Scientist: What is the target, and how does the starting design sit on it?

Colleague: The target is phosphinothricin acetyltransferase from Dyadobacter, possibly one domain of it. The binder is a nanobody, numbered straight along its chain. Every structure here, and every rise or fall in binding, is a computed prediction that no measurement has confirmed.

Target sequence: MNQENVTFRAMVPTDADDILDIINYYITHSTSYFSETLLDQGSISHLFNEQNVLPRYVALNGGEVVGFGYAYNFRPESTFSQTAKLTYWLKENYTRKGIGSELYNMLETELRVLKISSILVNISSENTASLNFHKAMGYNECGNFEKIGYKNGRYFDLVWLQKFLH

Starting design: QVQLVESGGGLVQAGGSLRLSCAASGITSSILLMAWYRQDPGKQRALVARIFQDGSTDYDDSVKGRFTISRDNAKNTVHLQMNSLKPEDTAVYYCNAIFRKEAQAYWGQGTQVTVSS

Predicted structure:
């Protein structure tokens, strides 16, 4: 499998079960997703709110959803309306193949059009691949909250990175 | 170098139609998406219609049922069929494309659409 066969489209509600499969894998196998309990469609219903103008994409290989990425508001208050957060998730065997950067290119392009000026991400200190990915994409560490996460019997830090879009 | 060139804009009476075209040249990798944006004076660009590599489409609610985006992969061209035009459709329309390997978006120079009452 190579990235040349991976295509992208807008996320639709019928993607929900495939998205949950990806999320629930990371819930059970890492601190990369912070929940300790498996999610269901109700837990992700916000991804399908048609009033939400922020971008949401899926990555596909031969009709199979192999990843997704989306943006969301940093906070609901209008004071923060120019600040977004990004996240993306790939099935494990699709990581390190350039798919994450393609998702981020699409997400960041639309966020620039929407006049988002700043993107924040927060990443488990155990997820060194994601930390390196975001730094390579031009994100800079702006905070490290030591040992504020506790999952699977161990503490982890929450690392914050930021990218300005202008 | 990738270039996007729009054509098909102009002056039309309300209720009329226009077909916008955007031709891409200088392409070195596959197209992930192509889109049409509009810009009103003093405002930011807003998405009108978008078509992805798999042929799926998105439309702004104000144009659903009136506008159709399509592409001709053989010519690397995207079209916007604009039917039942209204004076509020008056704007500069920009073509946008994102390519797999370039890690950046490309924009055309824009084409003016003017709908008279």
């Amino acid at each position: 499998m190579n990235q040349e066969n991976v295509t992208f489209r807008a996320m639709v509600p019928t993607d929900a079960d495939d998205i949950l499969d990806i999320i629930n894998y990371y819930i059970t196998h890492s601190t990369s997703y912070f929940s300790e309990t498996l999610l269901d469609q109700g837990s992700i219903s916000h991804l399908f709110n048609e009033q939400n103008v922020l971008p949401r994409y899926v990555a596909l290989n031969g009709g199979e959803v192999v990843g997704f990425g989306y943006a969301y508001n940093f906070r609901p208050e209008s004071t923060f309306s120019q600040t977004a957060k990004l996240t993306y998730w790939l099935k494990e065997n699709y990581t390190r193949k350039g798919i994450g950067s393609e998702l981020y290119n699409m997400l960041e392009t639309e966020l620039r059009v929407l006049k988002i000026s700043s993107i924040l991400v927060n990443i488990s200190s155990e997820n060194t691949a994601s930390l390196n990915f975001h730094k390579a994409m031009g994100y800079n560490e702006c905070g490290n909250f030591e040992k504020i996460g506790y999952k699977n019997g161990r503490y982890f830090d929450l690392v914050w990175l930021q990218k300005f879009l202008h | 170098q990738v270039q996007l060139v729009e054509s098909g804009g102009g002056l039309v009476q309300a209720g009329g139609s226009l077909r916008l075209s955007c031709a891409a040249s200088g392409i070195t990798s596959s197209i992930l998406l192509m889109a049409w944006y509009r810009q009103d004076p003093g405002k930011q660009r807003a998405l009108v219609a978008r078509i992805f590599q798999d042929g799926s489409t998105d439309y702004d609610d104000s144009v659903k049922g009136r506008f159709t985006i399509s592409r001709d992969n053989a010519k690397n061209t995207v079209h916007l069929q604009m039917n039942s035009l209204k004076p509020e459709d008056t704007a500069v329309y920009y073509c946008n494309a994102i390519f797999r390997k370039e890690a950046q978006a490309y924009w055309g120079q824009g084409t003016q659409v003017t709908v008279s009452s």

Colleague: In the model, the nanobody's three CDR loops cover a helix running from the target's Glu102 to Leu114 and a neighbouring strand around Phe8. In CDR1, Leu32 packs against the target's Phe8 and Met106. In CDR2, Arg50 forms a salt bridge with Glu110, while Phe52 lies over Phe8, Arg9, Ala10, Tyr57 and Met106. In CDR3, Ile98 rests on Met106 and Thr109, and Arg100 pairs with the target's Glu102. Framework residues Tyr37 and Trp107 press on Val113.

Scientist: Trial 1 puts threonine in place of Ser56 and methionine in place of Asn96. Ser56, in CDR2, only grazes the target's Arg9, and Asn96, beside CDR3, has no steady contact. What happens?

Colleague: Computed binding goes up sharply, so both substitutions are carried forward. Thr56 now packs on Arg9, plausibly because its extra methyl offers more surface. Met96 still touches nothing steadily, and the two effects can't be separated.

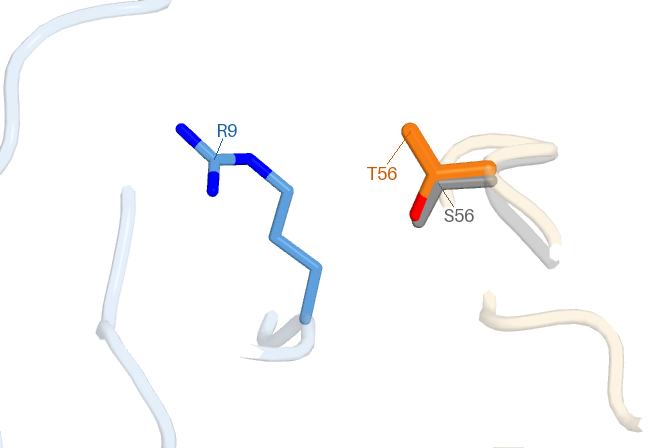
Threonine in place of Ser56, with the old side chain in gray, the new one in orange and the target's Arg9 in blue. Each close-up shows one of several predicted models, with close polar atoms joined by dashes; a bond that most other predictions lack is treated as absent in the text.

Scientist: Trial 2 puts leucine in place of Phe52 and glutamate in place of Asp58. Phe52 packs on Arg9, Ala10 and Tyr57; Asp58 just reaches Ala10. Does the pair help?

Colleague: No, computed binding goes down sharply, and the incumbent stays. The model finds no settled pose, so new contacts can't be read. Losing the aromatic ring is a likely factor, though Asp58 changed too.

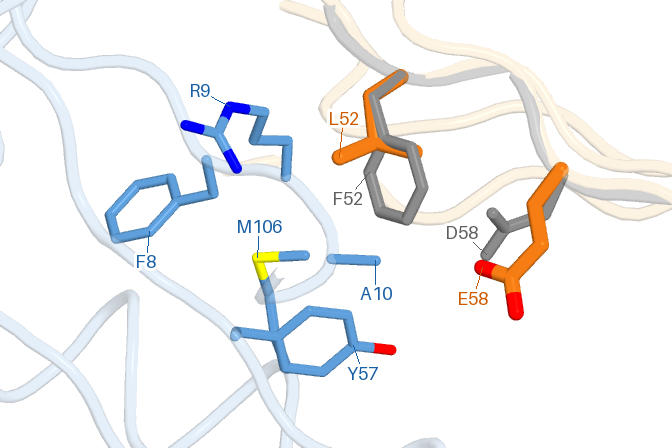
Leucine in place of Phe52 and glutamate in place of Asp58, near the target's Phe8, Arg9, Ala10, Tyr57 and Met106.

Scientist: Trial 3 combines asparagine in place of Asp54, leucine in place of Asp58 and leucine in place of Ile98. Asp54 skims Thr7, Arg9 and Leu60, Asp58 skims Ala10, and Ile98 packs on Thr109. And the result?

Colleague: A large drop in computed binding, again without a dependable pose; the incumbent is kept. Two negative charges disappear and a buried side chain changes shape, but nothing here says which matters.

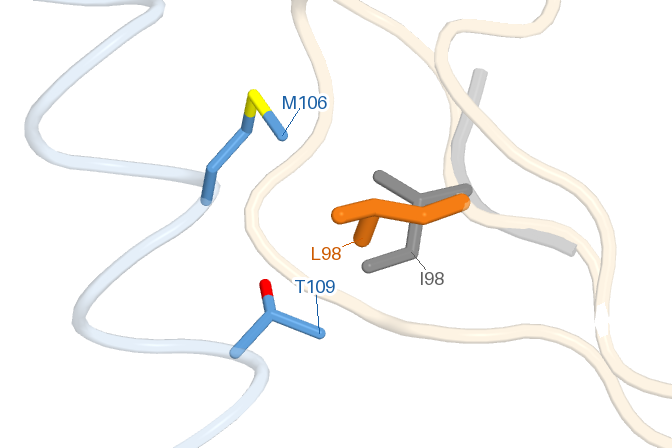
Leucine in place of Ile98, near the target's Met106 and Thr109.

Scientist: Trial 4 changes one residue: aspartate in place of Phe52, which still packs on Arg9, Ala10 and Tyr57. How does it fare?

Colleague: Computed binding goes down sharply, and the incumbent stands. No reliable placement emerges. Since this substitution is alone, the loss belongs to position 52: a small charged group probably can't replace a broad nonpolar ring, even with Arg9 nearby.

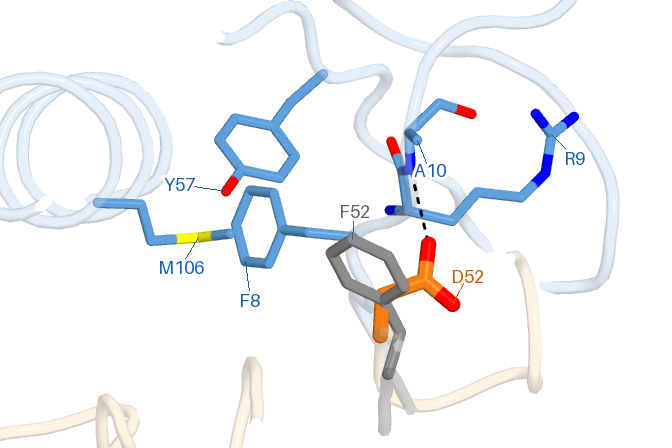
Aspartate in place of Phe52, near the target's Phe8, Arg9, Ala10, Tyr57 and Met106.

Scientist: Trial 5 puts alanine in place of Leu32, the CDR1 residue on Phe8 and Met106. Where does that lead?

Colleague: Computed binding goes up, and Ala32 joins the incumbent. It keeps Met106 but gives up Phe8, which the binder's Arg100 now covers. Arg100 also gains a hydrogen bond from its backbone to Asn105, and Ala103 packs on Glu108. The smaller side chain may leave CDR3 more room.

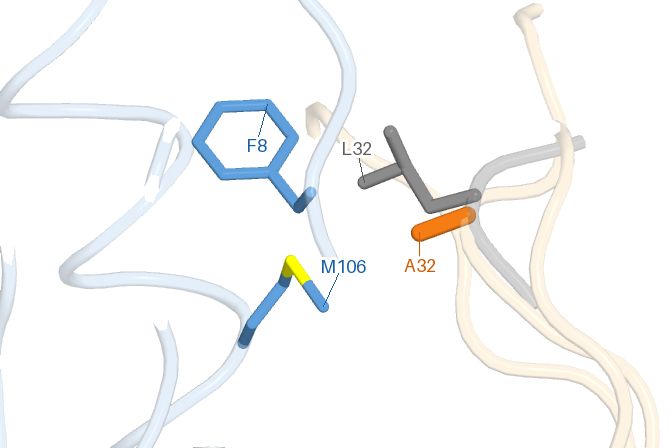
Alanine in place of Leu32, near the target's Phe8 and Met106.

Scientist: Trial 6 puts tryptophan in place of Arg50 and histidine in place of Arg100. Arg50 holds its salt bridge to Glu110. Arg100 has one to the target's Glu102, packs on Phe8, and hydrogen-bonds to the backbone of Val6. What do the predictions say?

Colleague: Computed binding falls a long way, so neither substitution is kept. The pose is not trustworthy. Both positions lose a firm positive charge facing a glutamate, which probably hurts, but the shares can't be divided.

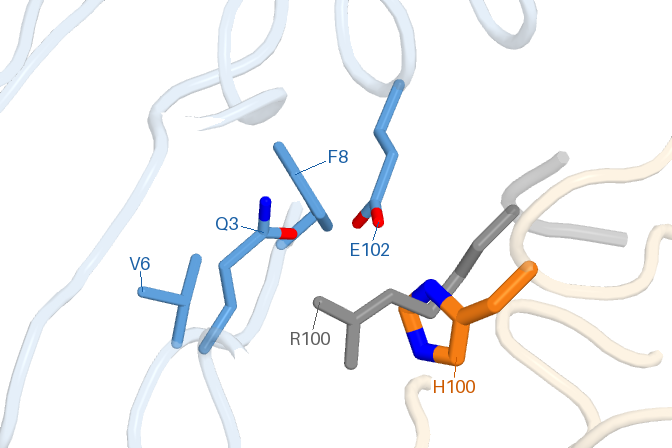
Histidine in place of Arg100, near the target's Gln3, Val6, Phe8 and Glu102.

Scientist: Trial 7 puts isoleucine in place of Arg50, isoleucine in place of Phe52 and proline in place of Arg100. The old residues are the Glu110 salt bridge, the ring on Arg9, Ala10 and Tyr57, and the arginine paired with Glu102. Any better?

Colleague: Computed binding goes down sharply here too, and the incumbent is unchanged. Again there is no firm pose. The trio removes two positive charges and an aromatic ring together, so it can't rank them.

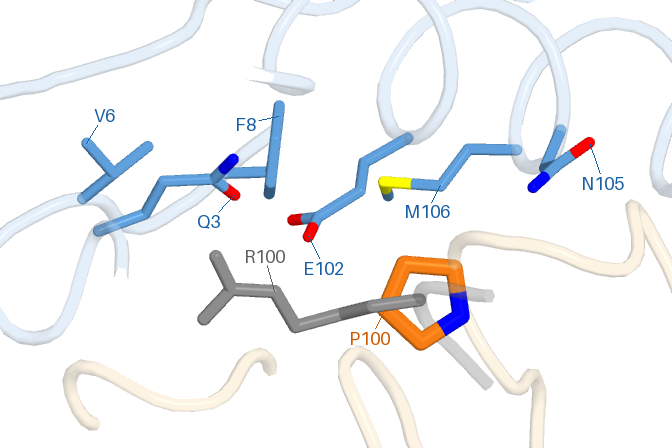
Proline in place of Arg100, near the target's Gln3, Val6, Phe8, Glu102, Asn105 and Met106.

Scientist: Trial 8 puts phenylalanine in place of Ile31, which has no steady contact, and arginine in place of Gln104, whose backbone hydrogen-bonds to Thr109. Which way does it go?

Colleague: Neither way: computed binding is essentially unchanged, and the incumbent stays. Position 104 keeps its bond, as expected of a backbone contact. Elsewhere Gln44 gains packing on Lys115, while Ile98 loses Met106 and Arg100 loses its backbone bond to Asn105.

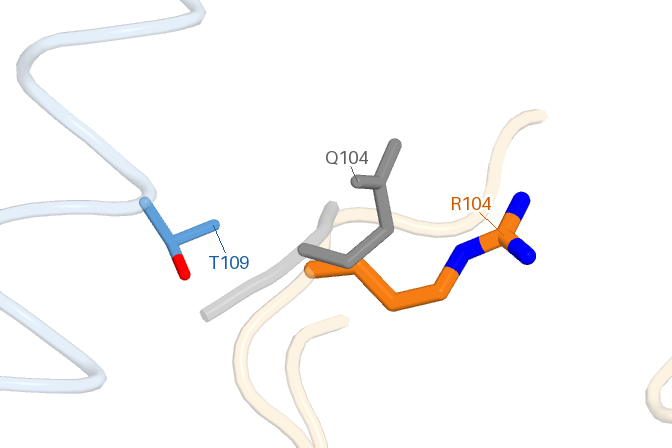
Arginine in place of Gln104, near the target's Thr109.

Scientist: Trial 9 brings arginine in place of Gln104 again, now with leucine in place of Met34, a CDR1 residue without steady contact. Does the new partner matter?

Colleague: Computed binding goes up, and both substitutions enter the incumbent. Leu33 now packs on Tyr57, Ile98 reaches Glu110, and Lys101 forms a salt bridge with the target's Glu102. Neither new side chain makes these contacts, so they don't explain the gain directly. Either Leu34 helps or Phe31 was holding Arg104 back.

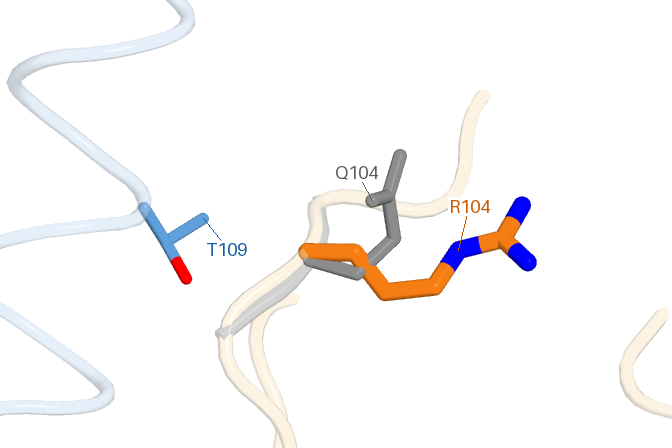
Arginine in place of Gln104, here in trial 9, near the target's Thr109.

Scientist: Trial 10 puts lysine in place of Ile98, which packs on Met106, Thr109 and Glu110. Could a positive charge work beside that glutamate?

Colleague: Not according to the model: computed binding goes down sharply, with no settled pose, and Ile98 remains. The likely cost is putting a charge where a nonpolar side chain packs.

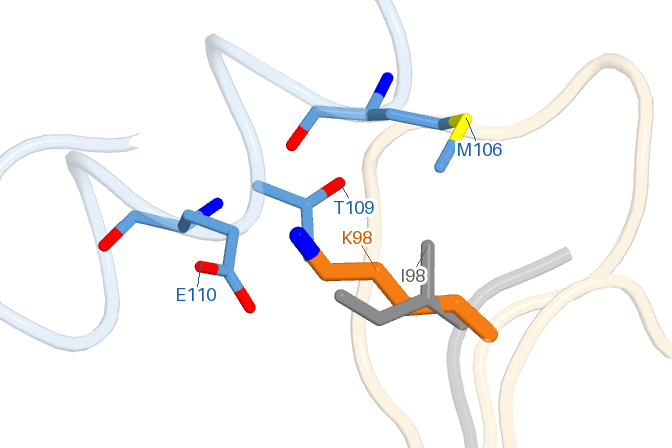
Lysine in place of Ile98, near the target's Met106, Thr109 and Glu110.

Scientist: Trial 11 puts valine in place of Leu33, which packs on Tyr57, and phenylalanine in place of Arg50, the partner of Glu110. What comes of it?

Colleague: Another steep fall in computed binding, and the incumbent holds. The model can't place the variant with confidence. Phenylalanine cannot pair with Glu110, a probable reason, though the shorter valine may contribute.

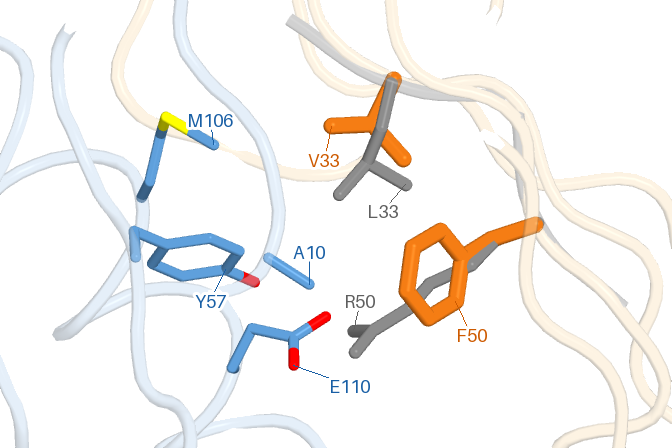
Phenylalanine in place of Arg50 and valine in place of Leu33, near the target's Ala10, Tyr57, Met106 and Glu110.

Scientist: Trial 12 puts leucine in place of Thr28, glutamine in place of Arg104 and glycine in place of Ala105. Thr28 touches nothing steadily, Arg104 has its backbone bond to Thr109, and Ala105 skims Thr109 and Val113. How does it score?

Colleague: Computed binding goes down sharply, so the incumbent is kept. Gln104 now only brushes Thr109, and the contacts of Leu33 with Tyr57 and Lys101 with Glu102 vanish. Glutamine served at 104 in earlier incumbents, so it is unlikely to explain the whole fall; glycine's added flexibility may play a part.

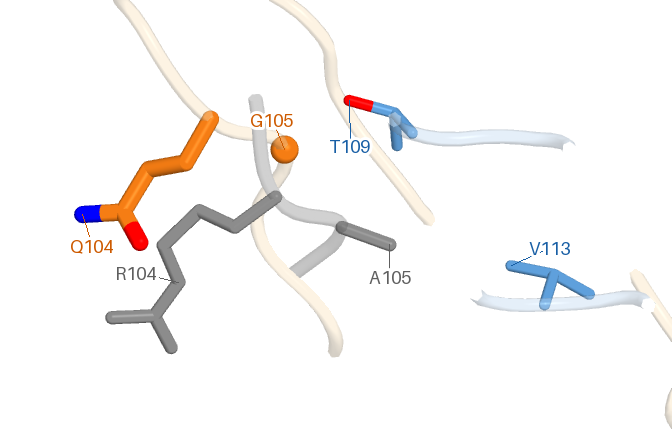
Glutamine in place of Arg104 and glycine in place of Ala105, near the target's Thr109 and Val113.

Scientist: Trial 13 puts tyrosine in place of Lys101, which is salt-bridged to the target's Glu102, and serine in place of Arg104, with its backbone bond to Thr109. And this pair?

Colleague: Computed binding drops heavily, and neither is adopted. Tyr101 still packs on Glu102 and bonds to it through its backbone, but the charge pairing is gone. Ser104 barely meets Thr109, and Ala32, Leu33 and Ile98 each lose a contact. Lost charge at 101 is a plausible cause, not an isolated one.

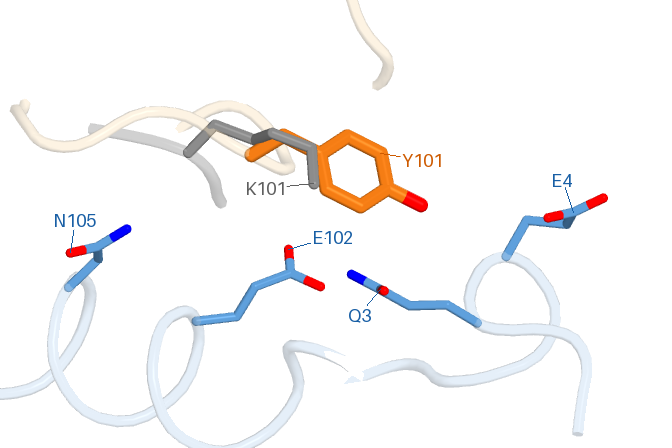
Tyrosine in place of Lys101, near the target's Gln3, Glu4, Glu102 and Asn105.

Scientist: Trial 14 puts serine in place of Thr28, aspartate in place of Phe99 and valine in place of Ala103. The first two have no steady contact; Ala103 packs on Asn105 and hydrogen-bonds through its backbone to Arg112. What changes?

Colleague: Computed binding goes up, and all three are carried forward. Val103 packs on Asn105 and Glu108 but loses the bond to Arg112, while Arg100 adds Met106. Valine's larger surface may help, but the trial can't separate it from the other two.

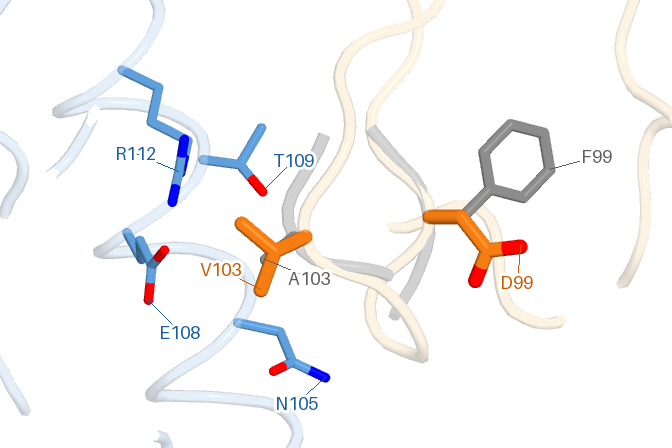
Valine in place of Ala103 and aspartate in place of Phe99, near the target's Asn105, Glu108, Thr109 and Arg112.

Scientist: Trial 15 puts tyrosine in place of Ile98, which now packs on Thr109 and Glu110. Does an aromatic ring suit that spot?

Colleague: The predictions say no. Computed binding goes down sharply, the pose is unreliable, and Ile98 stays. Tyrosine is bulkier and more polar, so it probably doesn't fit the space isoleucine fills.

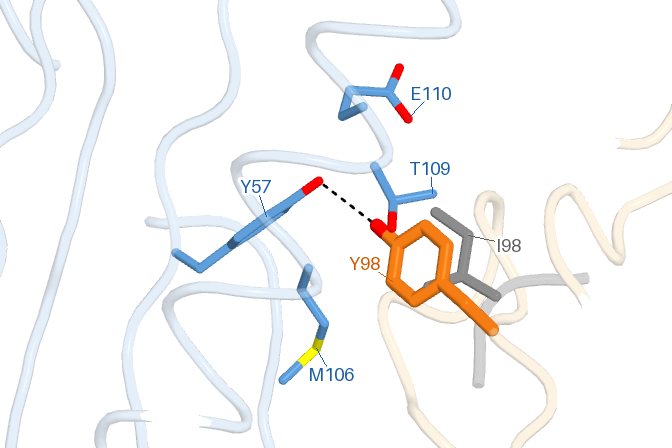
Tyrosine in place of Ile98, near the target's Tyr57, Met106, Thr109 and Glu110.

Scientist: Trial 16 puts leucine in place of Phe52, the ring on Arg9, Ala10 and Tyr57, and alanine in place of Val103, which packs on Asn105 and Glu108. What is the verdict?

Colleague: Computed binding goes down sharply, with no clear pose, and the incumbent remains. Leucine again lacks the ring's flat aromatic surface, a likely factor. Because Val103 changed as well, its own worth stays unsettled.

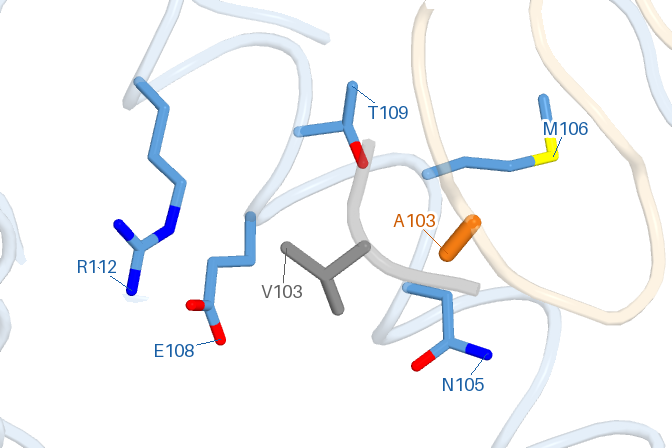
Alanine in place of Val103, near the target's Asn105, Met106, Glu108, Thr109 and Arg112.

Scientist: So which design finishes as the overall best?

Colleague: The incumbent from trial 14, whose computed binding is far above the starting design's.

Final design: QVQLVESGGGLVQAGGSLRLSCAASGISSSIALLAWYRQDPGKQRALVARIFQDGTTDYDDSVKGRFTISRDNAKNTVHLQMNSLKPEDTAVYYCMAIDRKEVRAYWGQGTQVTVSS

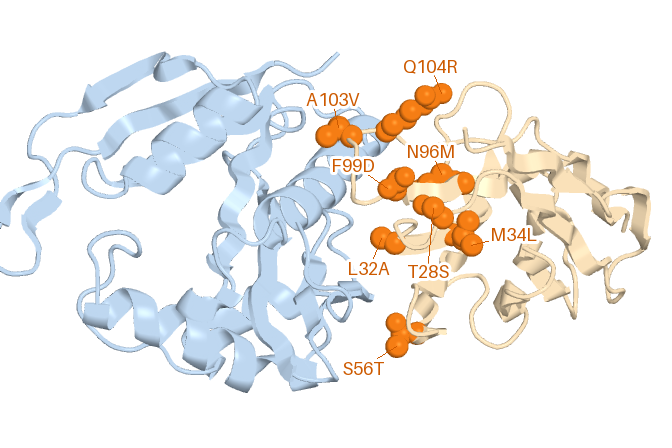
The whole final complex, with the target in pale blue, the binder in pale orange and the side chains that differ from the start as orange spheres.

Scientist: What, then, does this target want from a binder?

Colleague: The predictions favor a nonpolar centre flanked by positive charges. Position 52 wants an aromatic ring over Arg9, Ala10 and Tyr57: aspartate alone fails, and leucine and isoleucine fail in combinations. Position 98 wants isoleucine against Thr109 and Glu110; lysine and tyrosine each fail alone, while leucine was tested only in company.

Scientist: And the charges?

Colleague: Keep arginine at 50 facing Glu110 and at 100 facing the target's Glu102. Every uncharged or weakly charged replacement tried there fell, though always alongside other substitutions. Lysine at 101 looks useful on the same terms. At 32, small alanine beats leucine in a clean test. Threonine at 56 and valine at 103 come with gains, but shared ones. At 104 the contact comes from the backbone, so the best side chain is open.

Scientist: What should a designer avoid?

Colleague: Avoid putting charge into the nonpolar centre or stripping the arginines that face the glutamates. One untested weak spot remains: the binder's Asp61 sits near the target's Glu50, and like charges repel.